# Shaping a minibinder for a chalcone isomerase domain-containing protein

The target, a chalcone isomerase domain-containing protein from Desulfovibrionales: MRRKYFFIFFFIFFLSTPVSGGQIGEVTFPDRLLHGQSNLTLNGLGMRTFAFFDVYAAGLYLATPSKDAQAVLRADTPRIMTMHFLRGVQAKQIAQAWQEGLDTNTPSAEASLKDRFAQLATMMEPMDKGDTLDCVYEPGAGTTIRVKGVVKGIIPGKDFSDALLACWIGPKPGPGEKFRAGILGQP

The starting design, a 67-residue minibinder: QTFDWFSPEEVERLRAYFYRQAGELGFDVGQSPAALARDAARNVERFPEEQQELVRAMSAYLLREAQ

In silico complex, binder last:
Amino acid sequence: MRRKYFFIFFFIFFLSTPVSGGQIGEVTFPDRLLHGQSNLTLNGLGMRTFAFFDVYAAGLYLATPSKDAQAVLRADTPRIMTMHFLRGVQAKQIAQAWQEGLDTNTPSAEASLKDRFAQLATMMEPMDKGDTLDCVYEPGAGTTIRVKGVVKGIIPGKDFSDALLACWIGPKPGPGEKFRAGILGQP
Amino acid sequence: QTFDWFSPEEVERLRAYFYRQAGELGFDVGQSPAALARDAARNVERFPEEQQELVRAMSAYLLREAQ
């Protein structure tokens, strides 16, 4: 006589609270970032493309979400722009994109601002898929540049932070209007 | 210029895409690559805005290749 065994199915509740505030392509951005004493909220997402290629996904984090680029730039509050690369990009190409963004969106830049963009260029590295680039602004302290999770330095000035952010959300956004709208949380 | 970002295989895919888009817009794709490049560059606004960066880059590339 064969014994019958009762199998008790354990329902393992995998209770994962999604931390994902937003997803764009294959990249998930958390709803909030804690950086030092700043608790920032995801304002919007953008995909930098070239034709049919995806280059990087980016998220802008603000203390107070806003769809108004001028309000964001005028405010002197903590801001984080984080980029997740989706393909290989050389350091010189990233640096060239910053310079083009400065020239087109901040054409009256003083020599000291141009020098700080040159300093930014020295911090760039070749990027591969999955690599990150973070620009972390704290009022009074400046912008911390973090490449592949490693702090490269801090560049002072709100004027620098504004000019850098204007490369993405200024009147002539380098990645284009669709990207700008996404970063600003616009439909 | 911007094609430093891409492998030779990827550049050929971008070239094929450019030719297809130009043909759909009524450009003469049977003319020499340099002639097409000049025509596309003079008429970049006829392309959708999201394609215009590619059109400028590909036109410059095709003109250099013809030298």

The site centres on a hydrophobic stretch of the target, where strand residues F50 and F53 flank loop residues A51 and F52. The target's positively charged R48 and R87 lie nearby, along with V55, V89 and Q93. The binder meets this surface with its N-terminal loop and helices 1 and 3.

All structures and binding effects here are computed, with nothing measured in a laboratory. Each round mutates the running best, initially the starting design, and is compared with it.

## The binder's helices

What does N43R do in helix 2? The ranking is essentially unchanged, so N43 stays. Neither side chain holds a steady contact with the target, and a new contact elsewhere, between binder Y17 and target A51, brings no evident benefit.

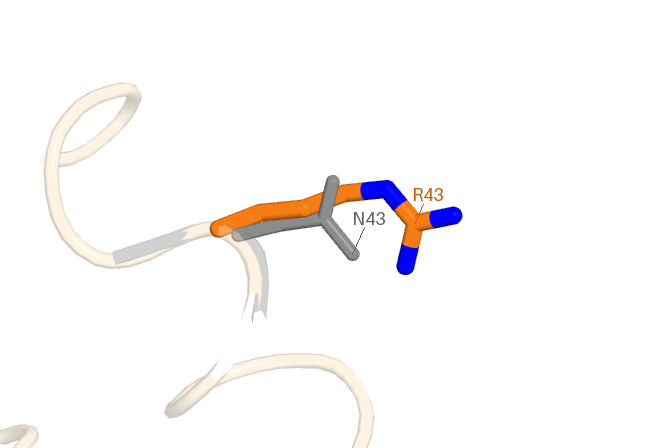
N43R is shown with the old side chain gray and the new one orange; target residues, blue in these close-ups, are too distant to appear. Throughout, dashed lines are the polar contacts of just the one model drawn; the text counts only contacts that most of the models share.

How does R13Q fare in helix 1? It ranks about level and is not kept. Arginine rests against target F52, whereas glutamine only grazes target F52 and F53, suggesting that arginine's charge and reach add little here.

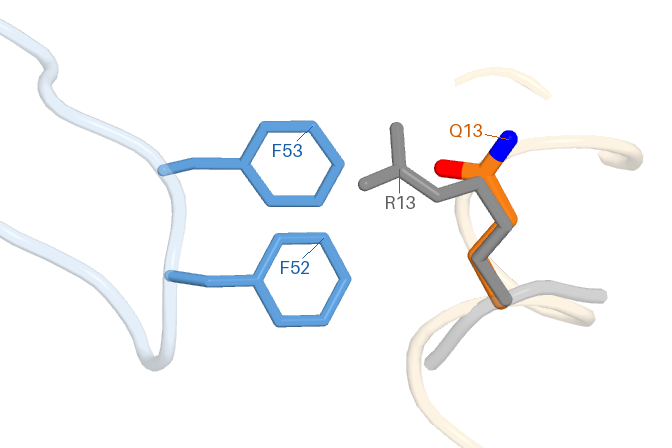
R13Q is shown beside target F52 and F53.

What happens with E10V, a turn earlier in that helix? Predicted affinity decreases. Binder E10 lies against target F53 and forms a salt bridge with target R87, while the variant cannot be placed reliably. Valine has no charge to offer that arginine, which probably contributes.

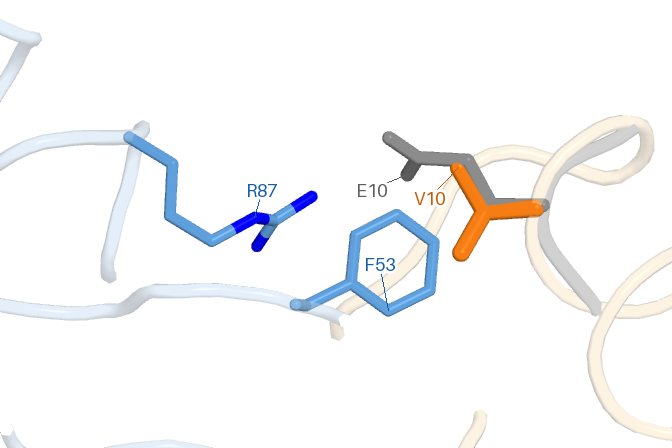
E10V is shown with target F53 and R87.

What comes of E49R, a charge reversal in helix 3? It ranks worse, and its binding arrangement is uncertain. Binder E49 has no steady target partner to lose, so the contacts do not explain this result.

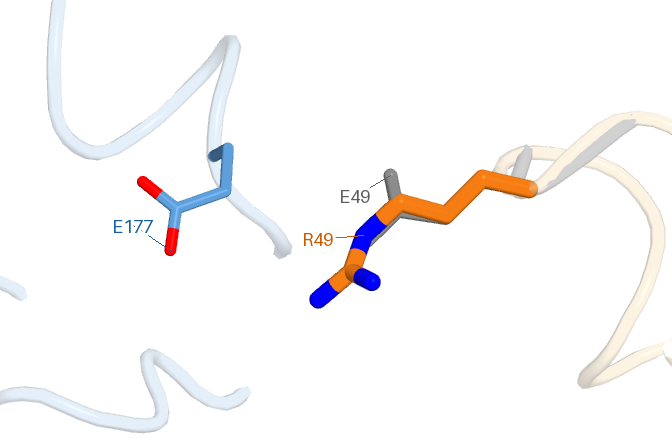
E49R is shown near target E177.

How does an aromatic ring in helix 1, E10F, compare? It ranks lower, with no dependable pose. Phenylalanine could in principle pack against target F53, but like valine it cannot form a salt bridge with target R87. Both results point to the value of glutamate's charge.

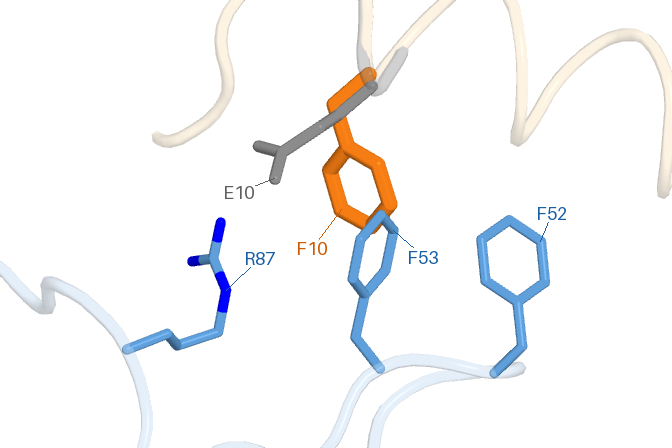
E10F is shown among target F52, F53 and R87.

## Around the target's phenylalanines

What if F6D in the N-terminal loop accompanies E10K? The pair is predicted to diminish binding, and the binder's placement becomes unclear. Aspartate replaces a ring that nestles against target F50, F53 and R87, while lysine puts a positive charge where that arginine had an acidic partner. Either could be responsible.

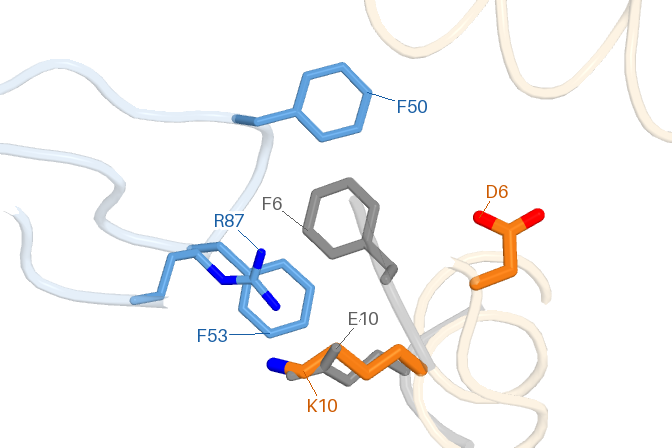
F6D and E10K are shown with target F50, F53 and R87.

Where does R13Y rank when combined with L54V in helix 3? Lower than the running best, and without a trustworthy pose. Binder R13 contacts target F52, and binder L54 covers target F50 and A51. The shorter valine may leave a gap, but its effect cannot be separated from tyrosine's.

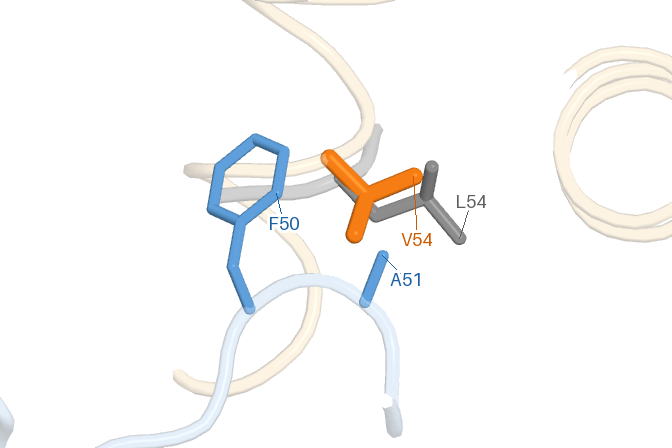
L54V is shown beside target F50 and A51.

And R13V by itself? Predicted affinity is lower, and no reliable model shows whether the contact with target F52 survives. Since glutamine is tolerated here, lost charge is an unlikely cause. Valine branches close to the backbone, which may suit this helix poorly.

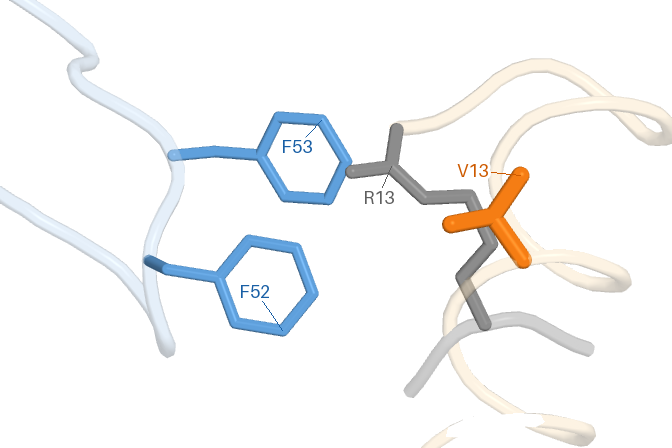
R13V is shown with target F52 and F53.

What does L14V do at the next position? This variant ranks worse and has no well-defined placement. Binder L14 reaches target F50, F52 and F53. Valine is also hydrophobic, so leucine's extra length or greater preference for helices probably matters.

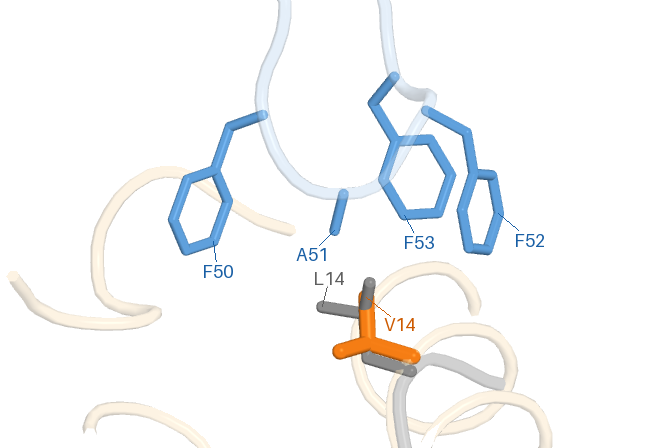
L14V is shown among target F50, A51, F52 and F53.

How do the loop mutations D4S and F6Y fare together? Predicted affinity decreases, leaving the pose in doubt. Binder D4 only brushes target Q90, K92 and Q93, whereas binder F6 sits against target F50, F53 and R87. Tyrosine's hydroxyl may be awkward to bury there, though this round isolates neither mutation.

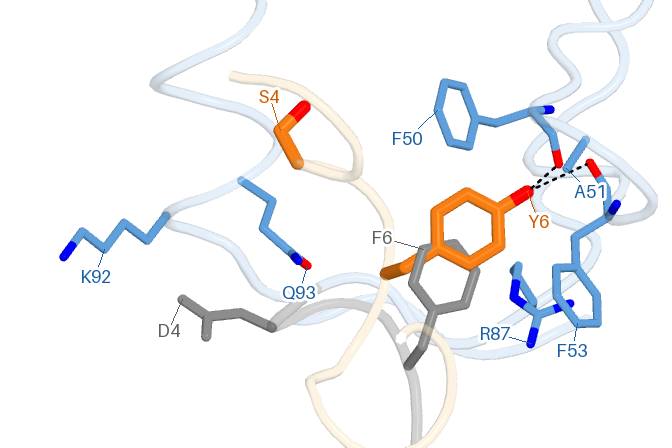
D4S and F6Y are shown with target F50, A51, F53, R87, K92 and Q93.

## The target's R48 and the binder's N-terminal loop

What follows from E53Y in helix 3? The design ranks lower, and its position on the target is unresolved. Binder E53 forms a salt bridge with target R48 and leans on target F50. Tyrosine offers more surface for packing but gives up the charge pairing, a plausible reason for the drop.

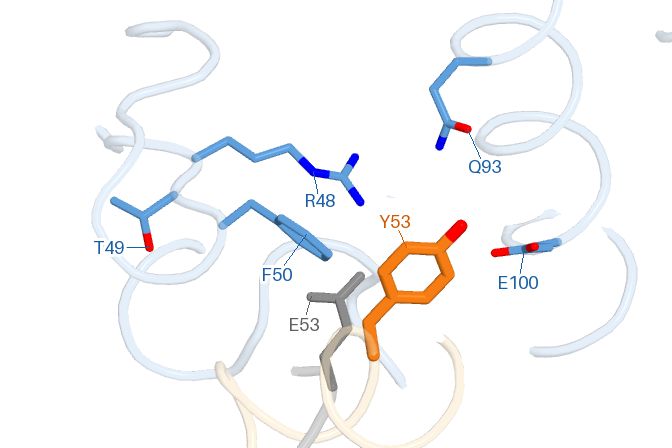
E53Y is shown with target R48, T49, F50, Q93 and E100.

What about Q1I, at the start of the chain? It ranks far better and becomes the running best. Glutamine has no lasting target contact, whereas isoleucine settles against target R48 and F50, and binder Y17 also gains a contact with target A51. A hydrophobic side chain likely suits both the phenylalanine ring and the hydrocarbon stem of the arginine.

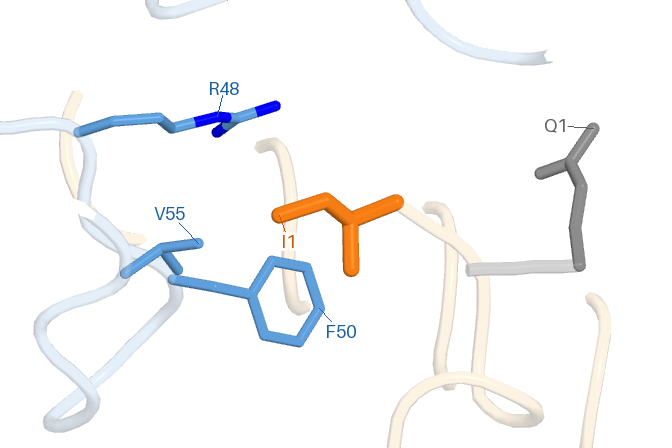
Q1I is shown beside target R48, F50 and V55.

With binder I1 in place, what do D4Q and Y17Q do together? Predicted affinity is far lower, and no convincing pose emerges. In the running best, D4 makes a backbone hydrogen bond to target Q93, and Y17 in helix 1 covers target A51 and F52. Removing that aromatic ring may be costly, but a disturbed loop could contribute too.

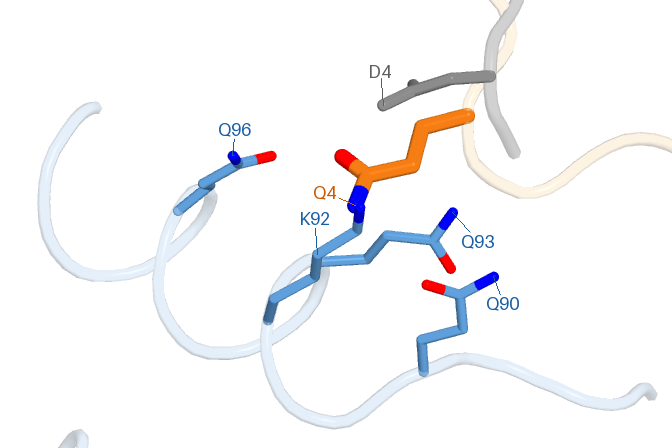
D4Q is shown with target Q90, K92, Q93 and Q96.

## Along the target's F50, A51 and F52

How does helix 3 respond to L54F? The mutation is predicted to boost binding and is carried forward. Like leucine, phenylalanine contacts target F50 and A51, and its broader ring may fit them more fully. The surroundings adjust as well: binder Q51 gains a hydrogen bond to the backbone of target A51, while binder L14 loses touch with target F50.

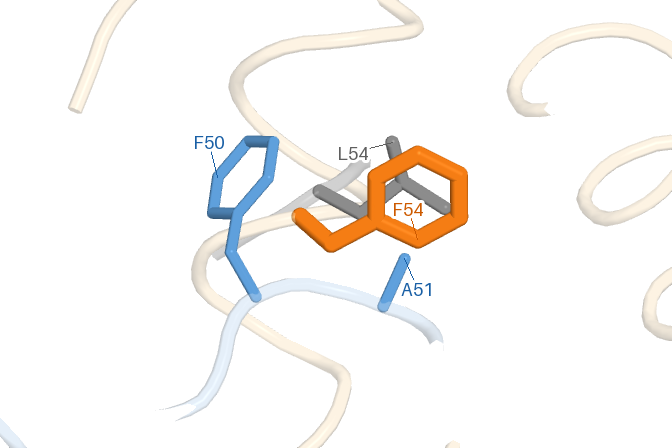
L54F is shown against target F50 and A51.

What is the effect of Q51G in the same helix? It ranks worse, so glutamine stays. Glycine loses the hydrogen bond to the backbone of target A51 and makes no steady contact in its place. That loss probably matters, and glycine's flexibility may also loosen the helix.

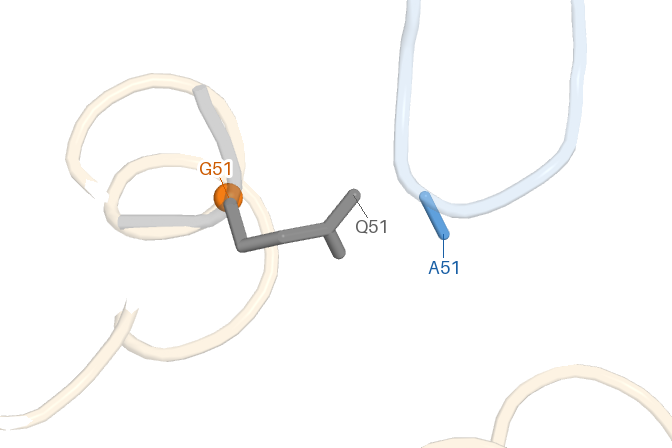
Q51G is shown next to target A51.

What happens when F3M in the loop is paired with R13Q? Predicted affinity increases, and both enter the running best. Methionine keeps the contact with target F50, and glutamine keeps the one with target F52. The earlier neutral result for R13Q hints that flexible methionine helps, but that round used a different background, so the gain belongs to the pair.

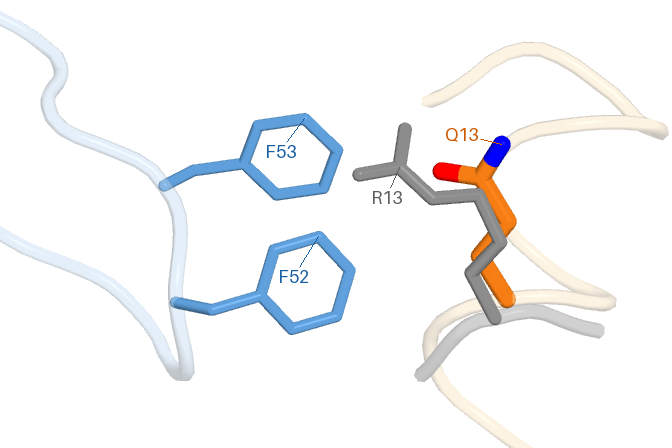
R13Q is shown alongside target F52 and F53.

## The interface as a whole

The best design overall carries Q1I, F3M, R13Q and L54F. It ranks far better than the start, and its interface is predicted with confidence.

Its sequence: ITMDWFSPEEVEQLRAYFYRQAGELGFDVGQSPAALARDAARNVERFPEEQQEFVRAMSAYLLREAQ

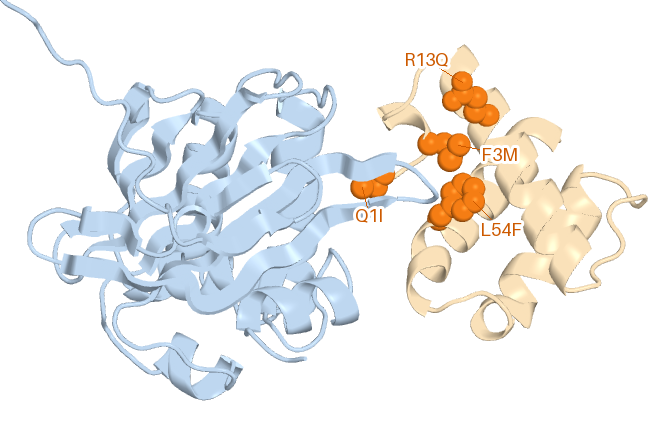
The whole final complex is shown with the target pale blue, the binder pale orange and the side chains that differ from the start as orange spheres.

The predictions favor a binder that surrounds target F50 with hydrophobic side chains, here I1, M3, F6, F54 and A57. Isoleucine at position 1 and phenylalanine at 54 have the clearest support, since each raises the ranking on its own. Binder L14 and Y17 extend the cover over target A51, F52 and F53. Binder W5 rests on target V89 and Q93, although no round tests it.

Around that patch, the predictions favor matched polar partners: binder E10 for target R87, binder E53 for target R48, and binder Q51 for the backbone of target A51. Binder position 13 accepts a long polar side chain, either arginine or glutamine. The changes to avoid, by these rankings, are trading either salt-bridging glutamate for a hydrophobic or aromatic residue, placing valine at binder position 13 or 14, and placing glycine at 51. Binder F6 and Y17 also look worth keeping, though that evidence comes only from paired mutations.